Scientist: The target is a WbuC family cupin fold metalloprotein from Hyphomicrobiales: MIEGFTTVNPSVFTGEGDGVTVTAQAVAAVCTAAKLAPNGRARLILHHGADDILHEMIIALPPTSCDHPHINFRSGKSFMALSGRFAVMRFTDEGDLLPPVILDAAGKNAAIMMRLRTPVWHTIIPLEGEVAFLETNSGPFTGNFFAEWFPAEDGEREVYTENLRRAAREADTRS

The starting binder is a nanobody: DVQLVESGGGLVQPGGSLRLSCAASESLSKFKNMAWYRQGPGEQRELVAVINSADDTEYADSVKGRFTISRDNAKNMVYLLMSNLRPEDTAVYYCNRFRGKPWGQGTQVTVSS

The two are predicted to dock like this:
Amino acid sequence: MIEGFTTVNPSVFTGEGDGVTVTAQAVAAVCTAAKLAPNGRARLILHHGADDILHEMIIALPPTSCDHPHINFRSGKSFMALSGRFAVMRFTDEGDLLPPVILDAAGKNAAIMMRLRTPVWHTIIPLEGEVAFLETNSGPFTGNFFAEWFPAEDGEREVYTENLRRAAREADTRS
Amino acid sequence: DVQLVESGGGLVQPGGSLRLSCAASESLSKFKNMAWYRQGPGEQRELVAVINSADDTEYADSVKGRFTISRDNAKNMVYLLMSNLRPEDTAVYYCNRFRGKPWGQGTQVTVSS
Repeated sequence: MIEGFTTVNPSVFTGEGDGVTVTAQAVAAVCTAAKLAPNGRARLILHHGADDILHEMIIALPPTSCDHPHINFRSGKSFMALSGRFAVMRFTDEGDLLPPVILDAAGKNAAIMMRLRTPVWHTIIPLEGEVAFLETNSGPFTGNFFAEWFPAEDGEREVYTENLRRAAREADTRS
Repeated sequence: DVQLVESGGGLVQPGGSLRLSCAASESLSKFKNMAWYRQGPGEQRELVAVINSADDTEYADSVKGRFTISRDNAKNMVYLLMSNLRPEDTAVYYCNRFRGKPWGQGTQVTVSS
């Protein structure tokens, strides 16, 4: 249970009332929920639901997380680091990795926020600490659009994911 | 190596309807995201609609509420149902994988009184 939020399921919590606030304790709690969630993530939903025109969520990812690279078709998506350190990985349509961008909640040799101004394939690679961020994007939510070049087979996917983690760590040391 | 063949275009009056079809040479189940694009006279090609493997859809603002994309994996077909057509919908319409290549010949839609 997370104060100020209604549990929808073990990985999804919705804000209560007209003014939704997020405490440091709530961020820590959703990070704990993410470690326990079968799908390897948890979120605090701050907006009114899928039909809202402004979507805002606190998303927590466990250290091993690598979500399937995906794209949003509406204008802009933002990530603001609230806990931990992570890389925003972006890709060309062919699946070639663009330079990773490092975000850190404390701003230690890294940015604290990034805006994707145009649609681009992307995913998040956790680097250090308990990772949570504010994600803001346009609604309504209509579904996930996943990259076809991401490996479907578990063995190939694990190798691919480790290559992404290595690229993220390399970019982190250069910053 | 997939071939995609668009059909169903034509001349219609404003307010009319058309259904465009896209036949794939391979099983559509191989493709996560299918899309319709259009290119008007002297314009750049633009995304009209996209559908994923779960039948979730997104539309360009200019067509939202009037156009419906769908797919039939059993028939290897993608459709675009266009309703309440306007002169500005006049274009060559193309089917493809989302952000895929190459492009087919397309099908011409002309909305004119």

Where do they meet?

Colleague: On the target's loops. Numbering sequentially along each chain, binder V50 and E58 in CDR2 rest against target F73 and F145. CDR1 meets target F146 and E148, and CDR3 reaches target I71, D93 and W121. All structures and effects here are computed predictions, with no binding measurements behind them.

Scientist: Does the binder variant with K30R and R99Y show enhanced affinity?

Colleague: No, predicted affinity is diminished. Binder K30 only grazes target E148, but R99 forms a salt bridge with target D93 and a hydrogen bond to the target's P119 backbone. Losing that charge may matter, though the variant cannot be placed reliably.

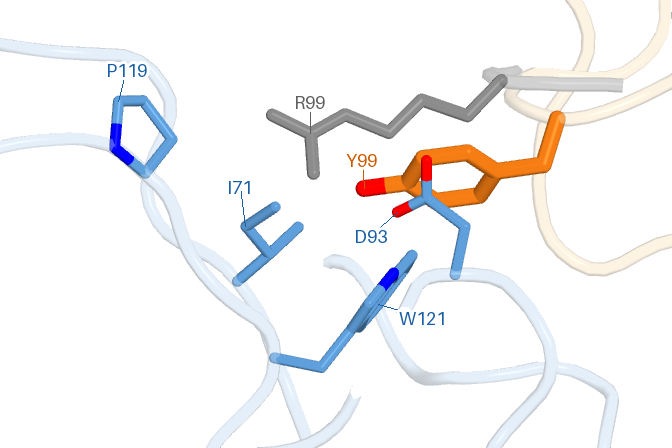
R99Y overlaid on the earlier pose, with the old side chain gray, the new one orange, and target I71, D93, P119 and W121 blue. In every panel, a dashed line is a polar contact in that particular model; the description keeps to bonds found in a majority of the models.

Scientist: What happens to binding with N33L and I51R?

Colleague: Predicted binding decreases. Binder N33 hydrogen-bonds to the backbone of target F146, which leucine's side chain cannot do. Binder I51 hardly reaches the target, so arginine might instead disturb the nanobody itself. The new pose is too uncertain to confirm either idea.

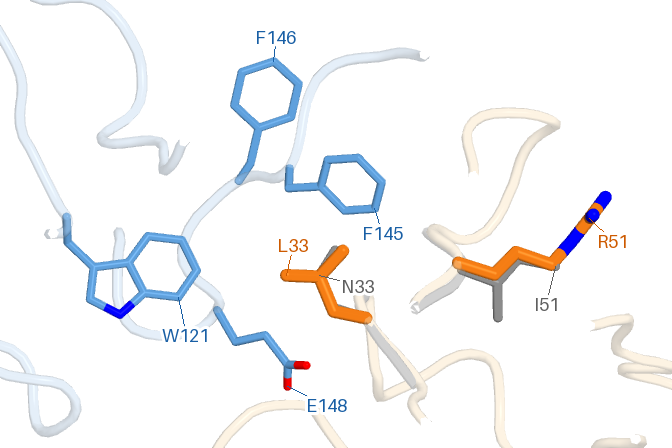
N33L and I51R overlaid on the earlier pose, near target F145, F146 and E148.

Scientist: How do T57A and E58D affect recognition?

Colleague: Modelled recognition improves, making this the parent sequence for the next variant. The shorter acid at binder 58 gives up packing against target F145 but keeps target F73, the salt bridge to R74 and the hydrogen bond to T142. Binder 57 stays marginal. These contacts don't explain the gain.

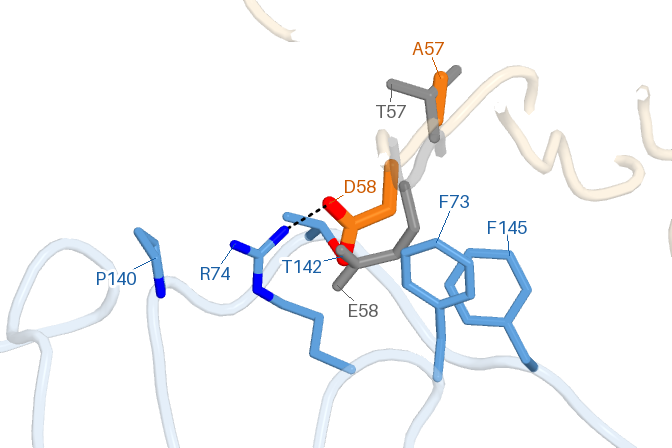
E58D and T57A beside target F73, R74, T142 and F145.

Scientist: Is the interaction likely to be reinforced by D55R and F98L?

Colleague: Yes, reinforcement is predicted, and both carry forward. Binder 55 has no lasting contact either way, while L98 keeps target F73 and W121 and releases I71. Binder R97 gains a salt bridge to target E148, although binder K32 and N33 lose their backbone hydrogen bonds to it. Neither replacement can be credited alone.

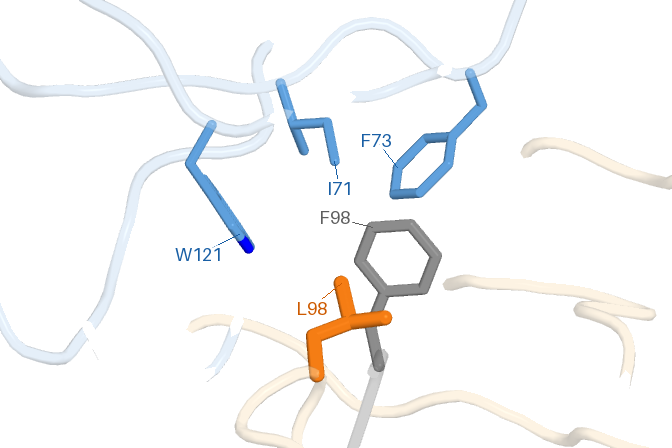
F98L beside target I71, F73 and W121.

Scientist: Do K30A and D58E enhance affinity over the parent sequence?

Colleague: No, predicted affinity is comparable, so neither is kept. Glutamate reaches target F145 and makes a salt bridge to target R74 that this parent's model lacks, without evident benefit. Binder 30 stays peripheral.

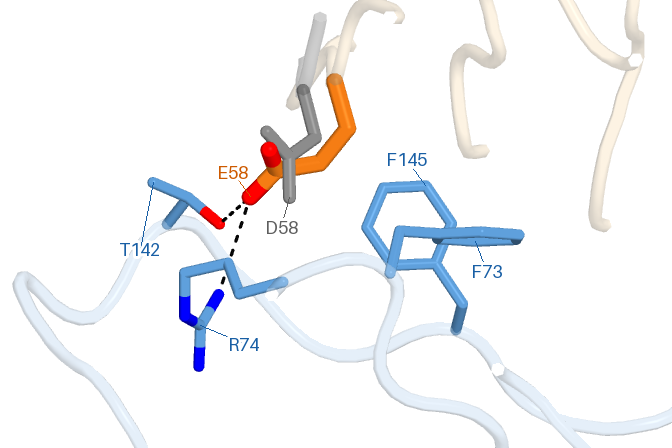
D58E beside target F73, R74, T142 and F145.

Scientist: Suppose D56N and R99S go in. What happens to binding?

Colleague: Predicted binding stays put, as does the parent sequence. Binder N56 adds target T142 to its contact with G143. In this parent, binder R99 leans on target W149, whereas serine just brushes target D93 and E94. The arginine may contribute little in that arrangement, or the replacements may offset each other.

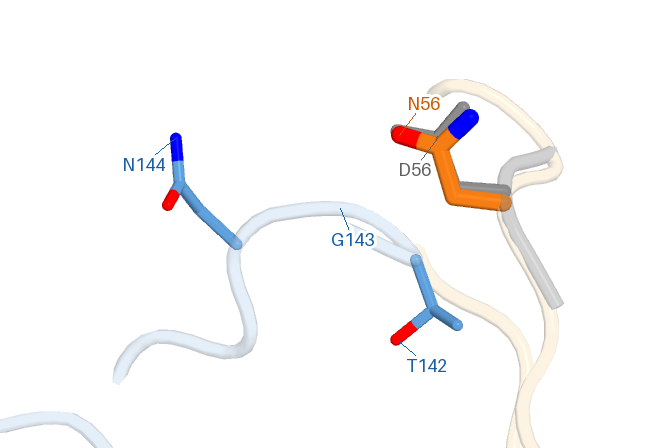
D56N beside target T142, G143 and N144.

Scientist: Could you help me understand the effect of D58Q and L98F on recognition?

Colleague: Recognition is predicted to suffer. Binder Q58 keeps the hydrogen bond to target T142, while F98 trades target F73 for I71. Removing a negative charge near target R74 is a plausible cause, but the bulkier residue at binder 98 could contribute.

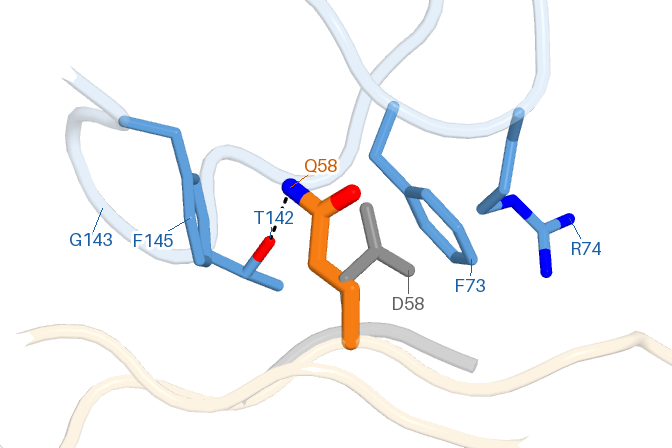
D58Q beside target F73, R74, T142 and F145.

Scientist: Are F31I and R97G likely to reinforce the interaction?

Colleague: No, the prediction leaves it as is, and neither is retained. Binder 31 still only skims target E148. Glycine removes binder R97's salt bridge to that glutamate, but binder K32 and R99 make new contacts with it, perhaps compensating.

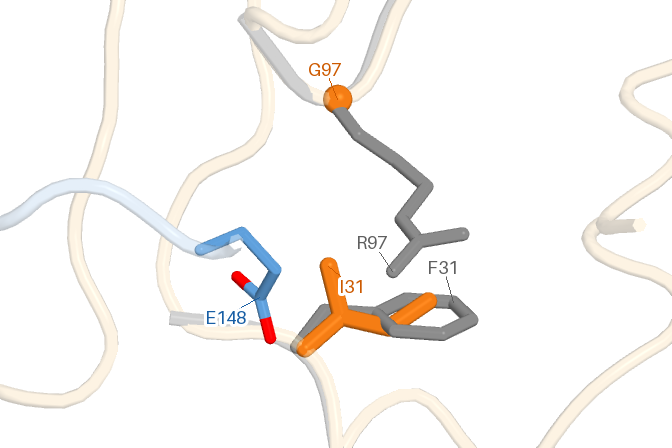
F31I and R97G beside target E148.

Scientist: Does the variant with N52Y and R97K show enhanced affinity?

Colleague: No, predicted affinity is greatly diminished, with no dependable pose. Binder N52 hydrogen-bonds to the target's N144 backbone and lies against target F145, where tyrosine may not fit. Since lysine preserves the charge at binder 97, and even glycine is tolerated there, N52Y is the likelier cause.

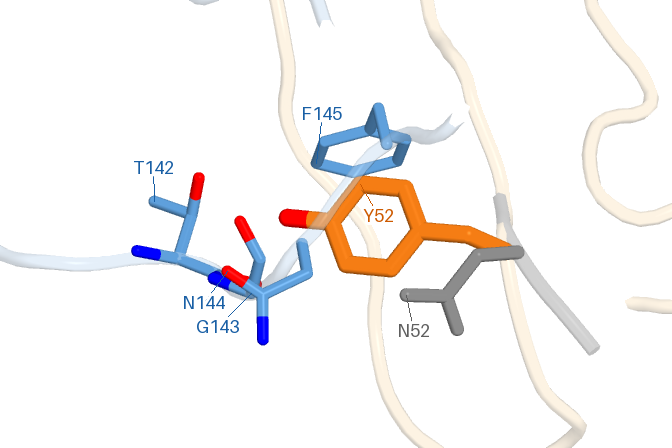
N52Y overlaid on the earlier pose, near target G143, N144 and F145.

Scientist: What happens to binding on introducing A57T and D58E?

Colleague: Computed binding holds steady, and the parent sequence stands. Binder E58 again adds contacts with target R74 and F145, while T57 remains marginal. Both are the starting residues, so the earlier advantage of replacing them seems to depend on context.

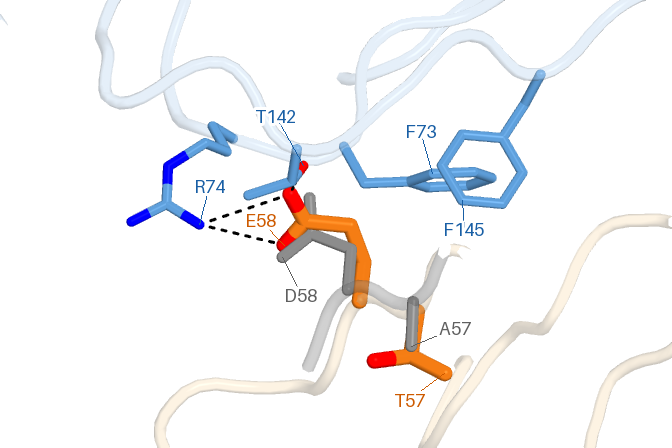
D58E and A57T beside target F73, R74, T142 and F145.

Scientist: I wonder how K32I and G100M affect recognition.

Colleague: Predicted recognition improves, and both join the parent sequence. Binder I32 keeps lysine's packing against target F146 and E148 and adds a backbone hydrogen bond to the latter. Binder M100 also rests on target E148, where glycine offered no side chain, and binder R99 regains target I71 and its salt bridge to D93. A closer fit of both loops may explain the gain.

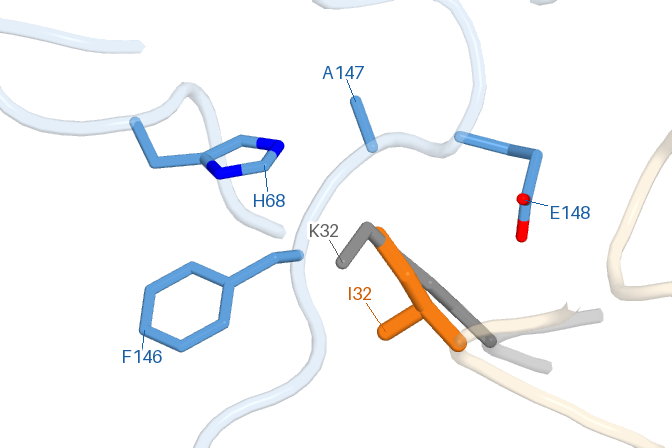
K32I beside target H68, F146 and E148.

Scientist: Would I32Y and A57L reinforce the interaction?

Colleague: No, it is predicted to be severely undermined. Binder Y32 keeps isoleucine's contacts and adds target H68, while L57 stays at the fringe. Elsewhere, binder D58 loses target F73 and binder R99 loses target W121, so the added bulk may shift the nanobody off those aromatic rings.

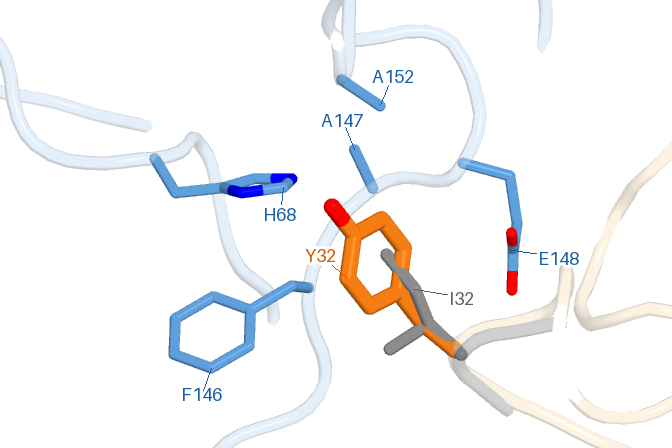
I32Y beside target H68, F146 and E148.

Scientist: Is affinity enhanced with V50D and D56A?

Colleague: No, expected affinity falls sharply, and the pose is unresolved. Binder V50 covers target F73 and F145, and burying a charge against those rings is probably costly. Binder D56 touches target G143, so its replacement may also count.

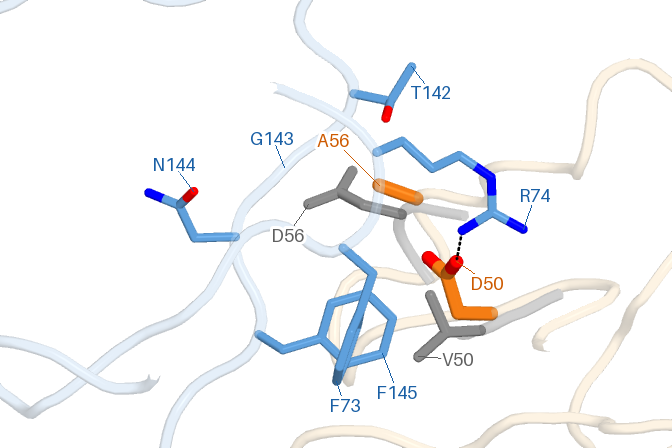
V50D and D56A overlaid on the earlier pose, near target F73, G143 and F145.

Scientist: If F31H and R99K are introduced, what happens to binding?

Colleague: Predicted binding decreases steeply. Binder H31 gains a hydrogen bond to target E148, but binder I32 loses its own and M100 loses its packing there. Binder K99 keeps the salt bridge to target D93 but not arginine's packing against target I71 and W121. Charge alone may be insufficient here, though either replacement could be responsible.

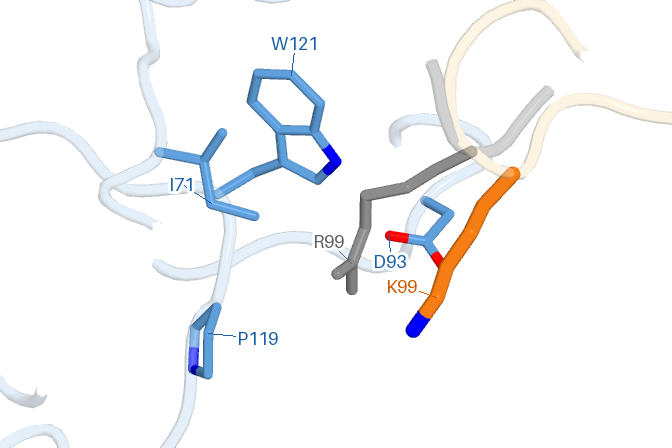
R99K beside target I71, D93 and W121.

Scientist: What is the effect of I51F and D58W on recognition?

Colleague: Modelled recognition suffers badly. Binder W58 still lies against target F73, T142 and F145, but the salt bridge to R74 and hydrogen bond to T142 disappear, suggesting that packing cannot substitute for them. Binder F51 scarcely meets the target, though it could strain the nanobody.

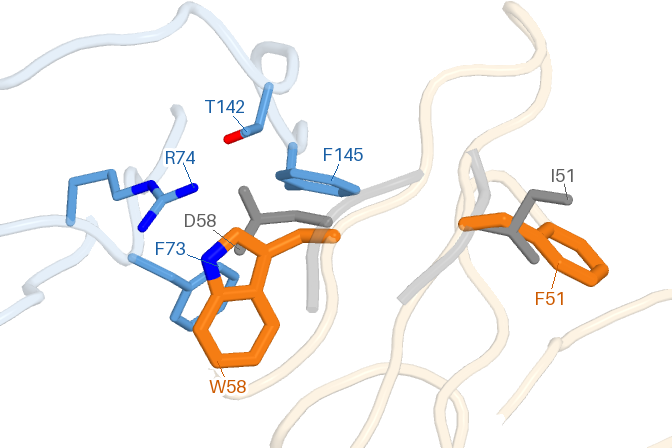
D58W and I51F beside target F73, R74, T142 and F145.

Scientist: Is the interaction likely to be reinforced by K30R and D58G?

Colleague: No, it is predicted to be much weaker. Binder 30 goes from a glancing contact with target E148 to nothing stable. Binder G58 loses the polar bonds to target R74 and T142 and most of its packing, making it the likelier cause. Binder R99 and M100 also lose packing.

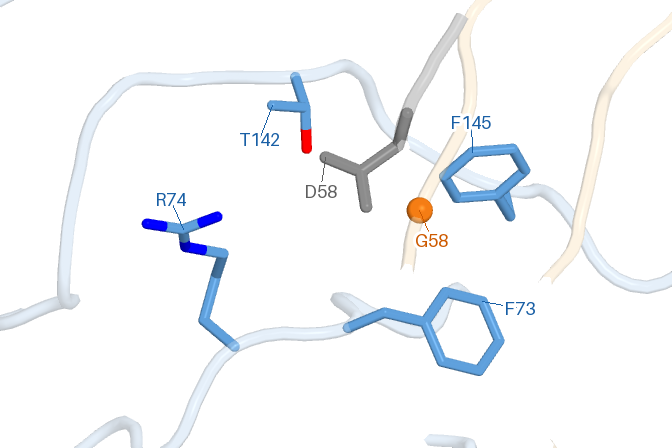
D58G beside target F73, R74, T142 and F145.

Scientist: Which design comes out best?

Colleague: The one carrying K32I, D55R, T57A, E58D, F98L and G100M, which has a confidently modelled interface and is predicted to be far better than the start: DVQLVESGGGLVQPGGSLRLSCAASESLSKFINMAWYRQGPGEQRELVAVINSARDADYADSVKGRFTISRDNAKNMVYLLMSNLRPEDTAVYYCNRLRMKPWGQGTQVTVSS

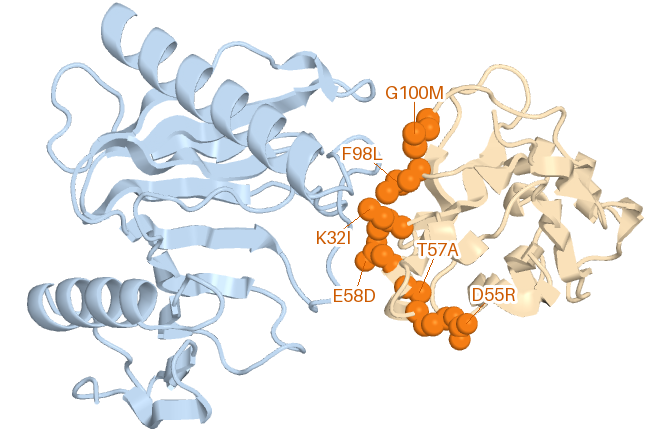
The final complex, with the target pale blue, the binder pale orange and side chains that differ from the start as orange spheres.

Scientist: So what does this target want from a binder?

Colleague: The predictions favor hydrophobic cover for target F73, F145 and W121, supplied by binder L47, V50 and L98. They favor an acid of either length at binder 58, facing target R74 and T142, and asparagines at binder 33 and 52 to bond with the target's backbone. Binder I32 and M100 pack around target E148, while binder R99 combines charge pairing with target D93 and packing against target I71 and W121, although serine is tolerated there in an earlier parent.

Because the replacements come in pairs, individual preferences remain inferences. With that caution, the predictions argue against a charge at binder 50, leucine at 33, tyrosine at 32 or 52, tyrosine or lysine at 99, and, most consistently, removing the acid at 58.